The target is a Nudix hydrolase domain-containing protein from Candidatus Falkowbacteria, possibly just one domain of it: MKENLTKVAFVYLQKDNKVLLLQEGGQLALGLWCVPGGHVDEGESFEQAAIRETVEESGYQVSLEKIIYQSLISNTEYKGGPRDTKEVELVIFKGVIIGGELKIDDQALDLKWFTKEEATKLPLRWGLLKNLILNN

The starting design is a 78-residue minibinder: MTALERFSAMSAEERRRKVRRFLGDEREARRTLEAAGVSEDLIEAYLALLRRLAAELGISPEEREEIAERALRKVLAQ

This is the structural model for those sequences.
Amino acid sequence: MKENLTKVAFVYLQKDNKVLLLQEGGQLALGLWCVPGGHVDEGESFEQAAIRETVEESGYQVSLEKIIYQSLISNTEYKGGPRDTKEVELVIFKGVIIGGELKIDDQALDLKWFTKEEATKLPLRWGLLKNLILNN
Amino acid sequence: MTALERFSAMSAEERRRKVRRFLGDEREARRTLEAAGVSEDLIEAYLALLRRLAAELGISPEEREEIAERALRKVLAQ
Repeated sequence: MKENLTKVAFVYLQKDNKVLLLQEGGQLALGLWCVPGGHVDEGESFEQAAIRETVEESGYQVSLEKIIYQSLISNTEYKGGPRDTKEVELVIFKGVIIGGELKIDDQALDLKWFTKEEATKLPLRWGLLKNLILNN
Repeated sequence: MTALERFSAMSAEERRRKVRRFLGDEREARRTLEAAGVSEDLIEAYLALLRRLAAELGISPEEREEIAERALRKVLAQ
């Protein structure tokens, strides 16, 4: 990467006081729980990536309400892929399910709805997720 | 044959037994992954997953083994 910056977009989905989480299947995030999302492709906005990754990883079509988290974080904190990425611009949207049905992606270990109490006790991919879940 | 190919060629029962053994014997799991050429970072991630699965109270034995098997396949595919 020419700039050593990776852009990633994720979606926080809440329904009936539960949060949708997936258990990561690869790299240093193996076995940790996260919201759906991934890399922003060339020519893609953060919003487009968030929607695309959510349908790919969860089966749900979503609309986006607002950004609920945005920051630069280290690739170590992100628990990402290639080592030559130094910083990650992480954007998390609050989303609304508008279609589709729950379907786990082949790359994930598991995909489940959790109560907030259950979710905050999981081994979460990022430390920021606990506060995100508690405050939304 | 790669380690992934050997694992995939096992019957479902054989794969389940192998994963069950790993859940009960972390040193065996590490030794097997080292022999398969898995990176140290990924070995540590897998062992951490096994420890969490073994300790989780709200999970059935079948679900625990299924998750551990899916994860092992991912680890061996790296």

The site joins two stretches of the target, Q23 to W33 and I104 to D110, with L122 and P123 alongside. It offers leucine side chains, backbone groups available for hydrogen bonds, and several aspartates. The binder meets it with helix 4, including positions 41 to 52, and helix 5, including positions 63 to 74. All changes are made on the binder, each to the running best, which at first is the starting design. Every structure and outcome here is computed, not measured.

Problem: Binder E63 forms a salt bridge with target K112 but lies near the like-charged D110. Is predicted binding lower or higher after E63D?

Solution: Neither; it is essentially the same, and E63 stays. The shorter aspartate holds no lasting contact, and the binder shifts, gaining some contacts and losing others. These may roughly cancel.

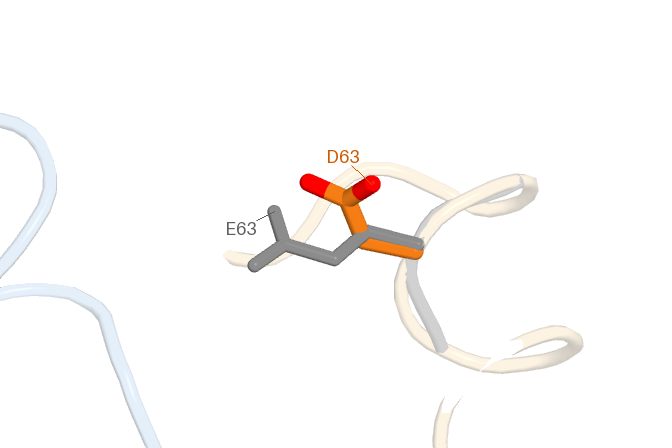
E63D, with the old binder laid onto the new pose, the old side chain gray and the new one orange; target residues, blue in close-ups, are too distant to appear here. Each close-up shows one of several predicted models, with close polar atoms joined by dashes; the text follows the consensus of the predictions, so the two can differ.

Problem: Binder A71, on helix 5, rests against target L109. Is the predicted effect of A71L on affinity positive, negative, or null?

Solution: Negative. The variant cannot be placed reliably on the target, so its contacts are unknown. Leucine suits a nonpolar neighbour chemically, but may be too large for this space.

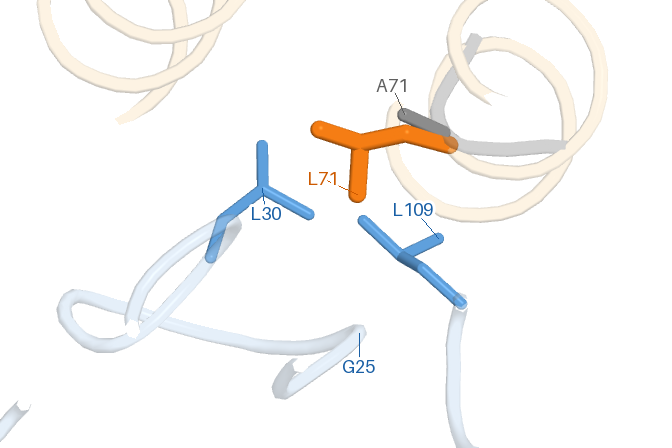
A71L laid onto the earlier design's pose, with target G25, L30 and L109.

Problem: A71K replaces that same alanine beside target L109 with a flexible, charged chain. Can I order it without worrying about losing binding?

Solution: No, binding is predicted to drop. Again no dependable pose emerges. Size is a plausible shared cause, and burying a charge could add to the cost.

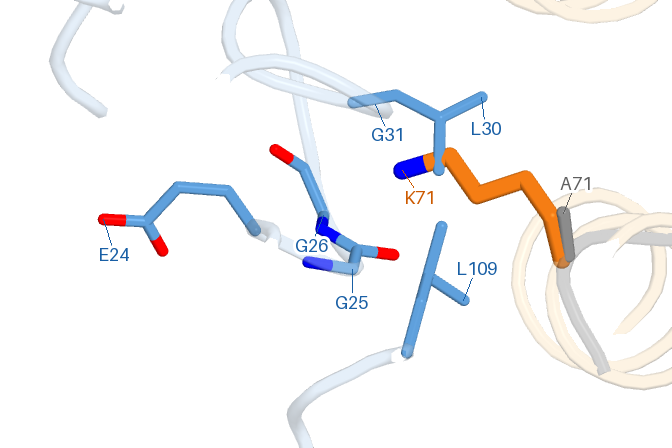
A71K laid onto the earlier design's pose, with target residues including E24, G25, L30 and L109.

Problem: Binder Y46, on helix 4, lies against target L30. Is Y46D something I'd regret ordering, binding-wise?

Solution: Probably; modelled binding gets worse, and the binder's placement becomes uncertain. A small, charged aspartate is presumably a poor substitute for an aromatic ring covering a leucine.

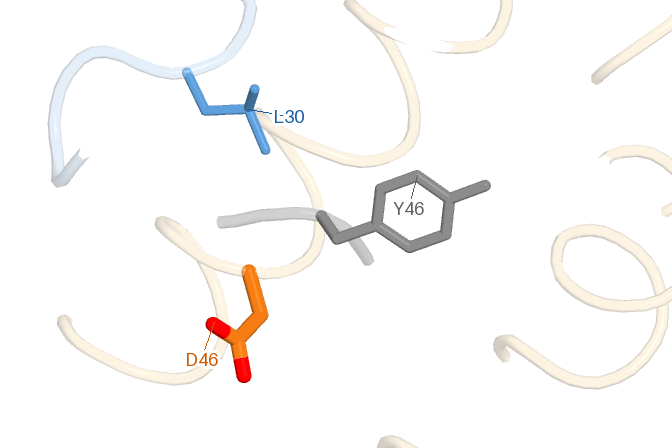
Y46D laid onto the earlier design's pose, with target L30.

Problem: Binder R52, on helix 4, hydrogen-bonds to the backbone of target G31 and leans on P123. Is computed binding lower or higher after R52A?

Solution: Lower. There is no trustworthy pose to inspect, but alanine is probably too short to reach either partner.

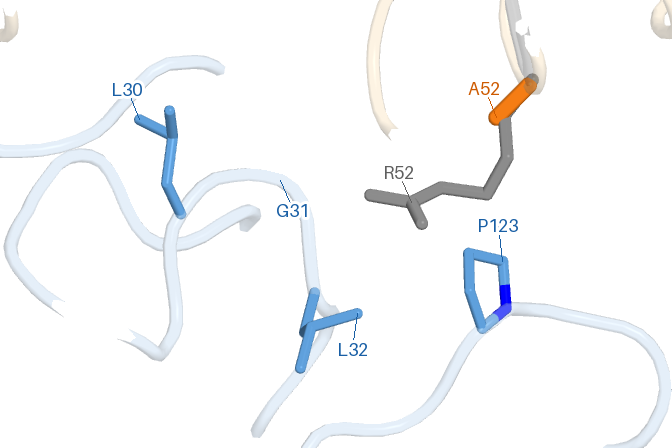
R52A laid onto the earlier design's pose, with target L30, G31, L32 and P123.

Problem: R52W puts an aromatic side chain where that arginine meets target G31 and P123. Is its predicted effect on affinity positive, negative, or null?

Solution: Strongly positive, and this variant becomes the running best. W52 gives up the hydrogen bond, keeps target P123 and adds W33. On helix 5, binder I67 now meets target D110, and binder K74 meets target L109. The broad, rigid ring likely fits a tryptophan and proline surface better than a flexible, charged chain does.

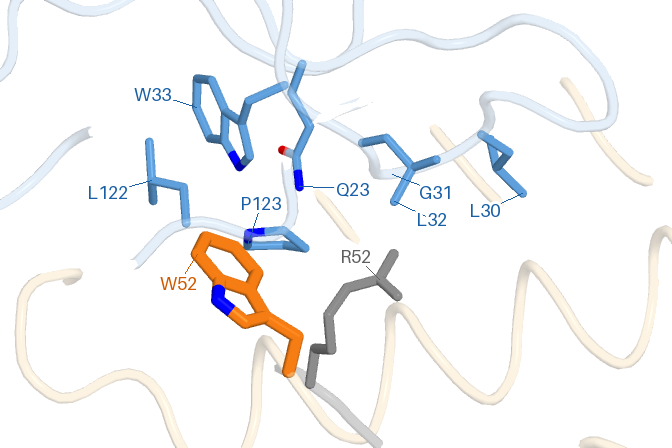
R52W, with target residues including G31, W33, L122 and P123.

Problem: Binder A45, on helix 4, touches target L30. Can I order A45R without putting binding at risk?

Solution: Yes, binding is expected to improve, and R45 joins W52 in the running best. The arginine lies against target L28, L30 and L32 and hydrogen-bonds to the L30 backbone, while binder L42 also gains contact with L30. Arginine seems to serve twice here, its stem covering leucines and its tip pairing with the backbone.

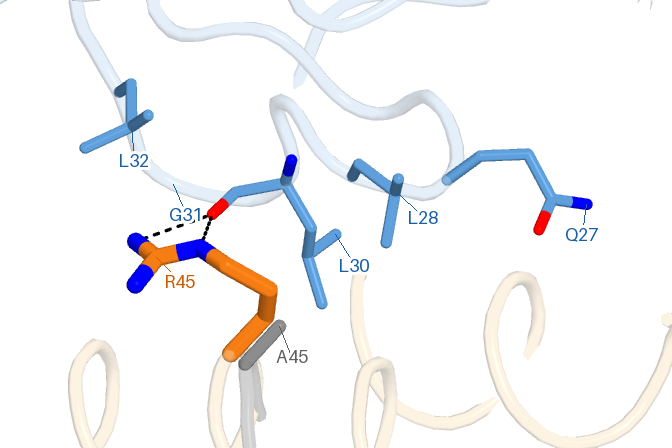
A45R, with target Q27, L28, L30, G31 and L32.

Problem: In the running best, I67 on helix 5 sits against target L109. Would I regret ordering I67A?

Solution: Very probably; predicted binding gets much worse. Alanine keeps no steady hold on the target. Binder W52 also loses target W33, and binder K74 loses target G25, which suggests that the isoleucine helps seat both helices.

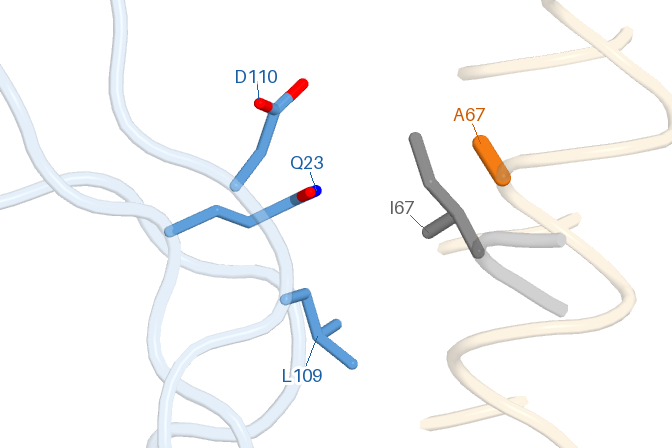
I67A, with target Q23, L109 and D110.

Problem: Binder Y46 covers target L30, while binder Q78, in the terminal loop, only grazes target Q27. Is modelled binding lower or higher after Y46H/Q78M?

Solution: Lower, so neither change is kept. H46 hardly reaches target L30, although M78 settles against target G26 and Q27, and binder L49 gains target G31. Uncovering L30 may outweigh those gains, in line with Y46D, but the two changes are not tested separately.

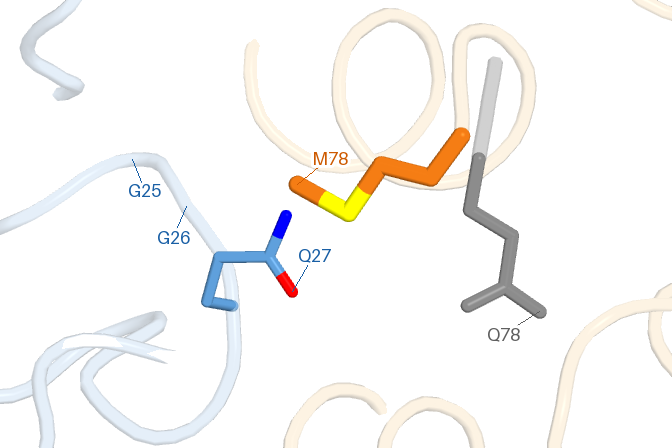
Q78M, with target G25, G26 and Q27.

Problem: Binder D41, on helix 4, contacts target L28. Is the computed effect of D41P on affinity positive, negative, or null?

Solution: Essentially null, and D41 stays. Proline only brushes target L28, so the aspartate's contact probably contributes little. Proline often disrupts helices, but may be tolerated this early in one.

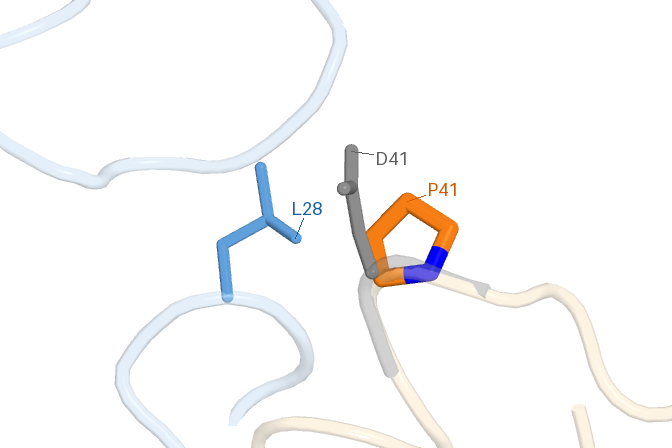
D41P, with target L28.

Problem: Binder R70, on helix 5, lies along target L109. Can I order R70A and expect binding to hold?

Solution: No, predicted binding falls. Alanine scarcely reaches target L109, and binder L42 loses target L30. The arginine's long stem likely supplies packing that a methyl group cannot.

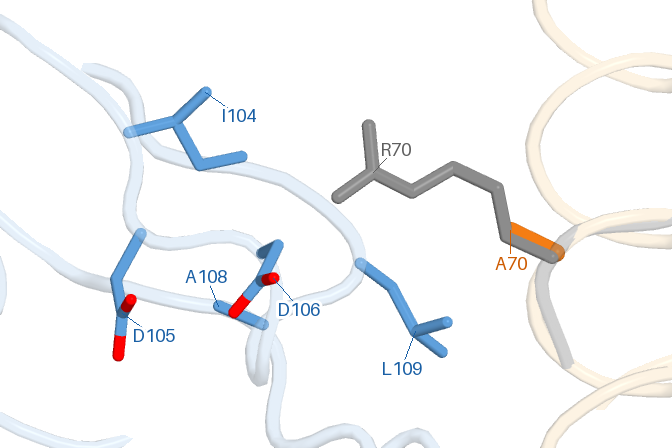
R70A, with target I104, D105, D106, A108 and L109.

Problem: Binder L42, on helix 4, touches target Q27 and L30. Is L42F something I'd regret ordering?

Solution: Not really; predicted binding is about unchanged, and the running best keeps L42. Phenylalanine meets the same target residues, so either nonpolar side chain appears to do the job.

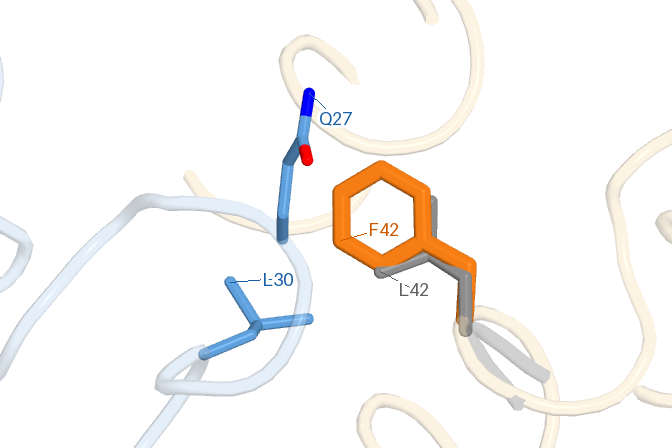
L42F, with target Q27 and L30.

Problem: Binder R45 spans target L28, L30 and L32 and bonds to the L30 backbone. Is predicted binding lower or higher after R45I?

Solution: Much lower, and no reliable pose is found. Isoleucine might look like a natural partner for leucines, but its side chain cannot make the hydrogen bond, and its short, branched shape may fit poorly where arginine stretches out.

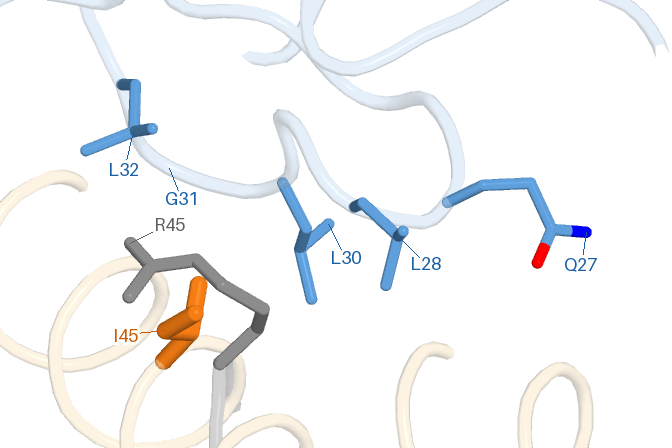
R45I laid onto the earlier design's pose, with target residues including L28, L30 and L32.

Problem: Binder A71 still rests on target L109. Is the modelled effect of A71D on affinity positive, negative, or null?

Solution: Strongly negative, with the binder's position left in doubt. Aspartate probably forces both extra bulk and a charge against the leucine. With nonpolar, positive and negative replacements all faring worse, small size looks like the requirement.

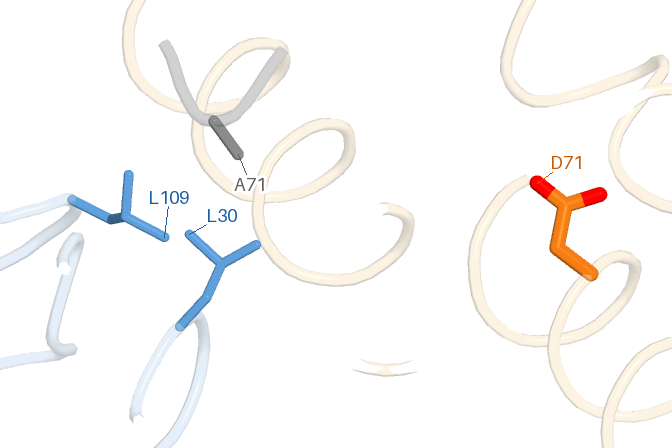
A71D laid onto the earlier design's pose, with target L30 and L109.

Problem: On helix 5, binder E63 now has no steady partner, while binder K74 touches target G25, Q107 and L109 and hydrogen-bonds to the D106 backbone. Can I order E63K/K74L without worrying about losing binding?

Solution: Yes, binding is predicted to improve, and both changes enter the running best. K63 forms a salt bridge with target D110. L74 keeps target G25 and Q107 but gives up L109 and the hydrogen bond. The new charge pairing plausibly helps, and leucine may be easier to bury than lysine, but neither change can be credited alone.

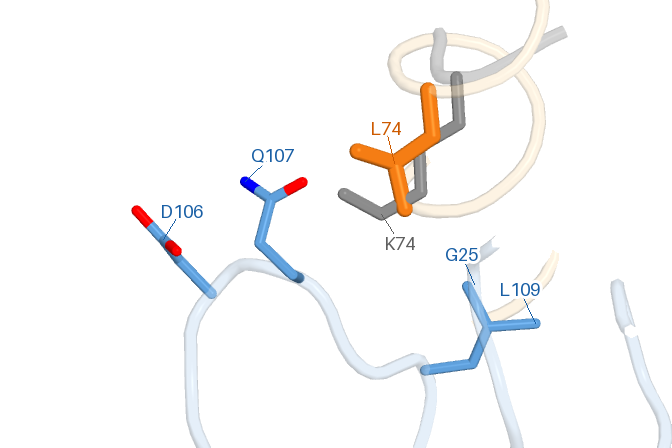
K74L, with target G25, D106, Q107 and L109.

Problem: R45A restores the starting alanine where the binder's arginine covers target L28, L30 and L32 and bonds to the backbone. Would I regret ordering it?

Solution: Probably; computed binding weakens. Alanine retains only the packing against target L30. This mirrors the earlier gain from A45R and suggests that arginine's reach still matters after the changes to helix 5.

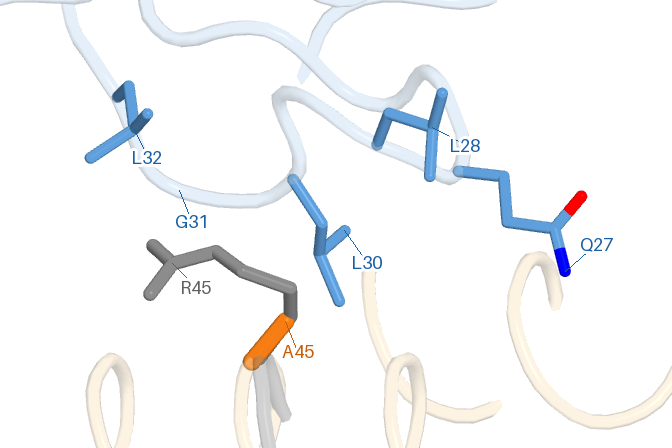
R45A, with target Q27, L28, L30, G31 and L32.

Problem: Binder W52 rests against target W33 and P123. Is expected binding lower or higher after W52E?

Solution: Far lower. Glutamate makes no persistent contact with the target. Its carboxylate likely prefers water to these rings, and it has nothing like tryptophan's flat face to lay against them.

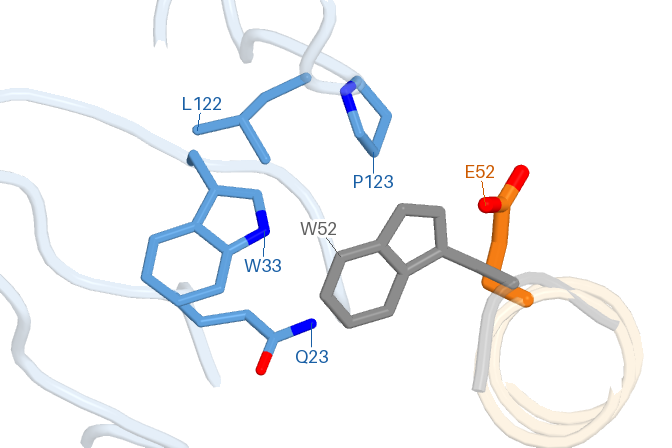
W52E, with target Q23, W33, L122 and P123.

Problem: Binder D41 touches target L28, and binder R45 holds target L28, L30 and L32 along with its backbone bond. Is the predicted effect of D41Y/R45E on affinity positive, negative, or null?

Solution: Negative, and both changes are dropped. Y41 lies against target L28 and hydrogen-bonds to its backbone, but E45 keeps only the packing on L30. Glutamate cannot donate arginine's hydrogen bond, and losing arginine is the likelier cause, given R45A. The effect of D41Y alone remains unknown.

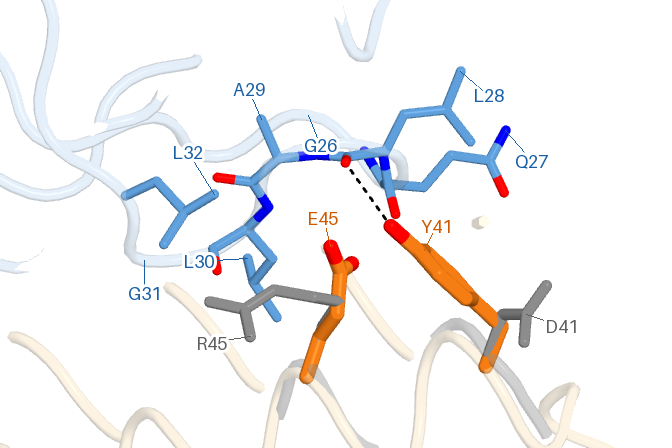
D41Y/R45E, with target residues including Q27, L28, L30 and L32.

Problem: R45L puts leucine where the binder's arginine meets target L28, L30, L32 and the L30 backbone. Can I order it without fear of losing binding?

Solution: No, predicted binding drops sharply. L45 touches only target L30, and binder D41 loses target L28. Like isoleucine, leucine lacks arginine's reach and polar tip. Its branched bulk may also disturb neighbouring contacts, which could explain why it costs more than alanine.

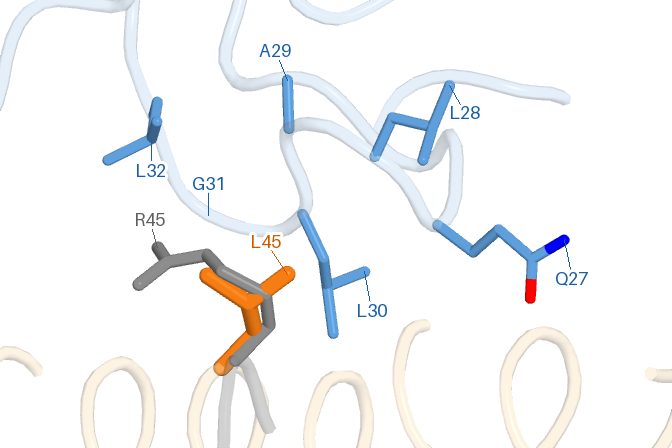
R45L, with target residues including L28, A29, L30 and L32.

The best design overall carries A45R/R52W/E63K/K74L, has a confidently modelled interface, and is predicted to bind far better than the start: MTALERFSAMSAEERRRKVRRFLGDEREARRTLEAAGVSEDLIERYLALLRWLAAELGISPEKREEIAERALRLVLAQ

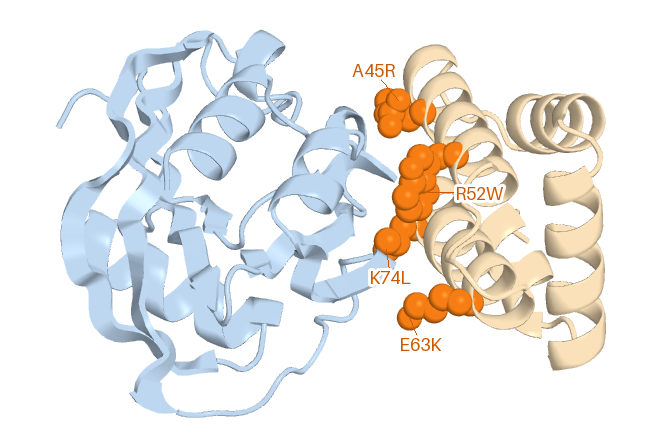
The whole final complex, with the target pale blue, the binder pale orange and the side chains that differ from the start as orange spheres.

On binder helix 4, the predictions favor tryptophan at 52, against target W33 and P123, and arginine at 45, reaching across target L28, L30 and L32 and bonding to the backbone. Tyrosine at 46 is worth keeping over target L30. Positions 41 and 42 look more forgiving, accepting proline and phenylalanine respectively with no clear gain or loss.

On binder helix 5, they favor surrounding target L109 with isoleucine at 67, a small alanine at 71 and arginine at 70, which in the final design also hydrogen-bonds to the backbone of target D105 and A108. Lysine at 63, facing target D110, and leucine at 74, against target G25 and Q107, are favored as a pair.

The predictions argue against enlarging binder position 71, trimming 45, 52, 67 or 70 to alanine, and placing acidic side chains at 46, 52, 71 or, probably, 45. They also argue against leucine or isoleucine at 45: although that part of the target is rich in leucines, it appears best served by a long side chain that can both cover them and donate a hydrogen bond.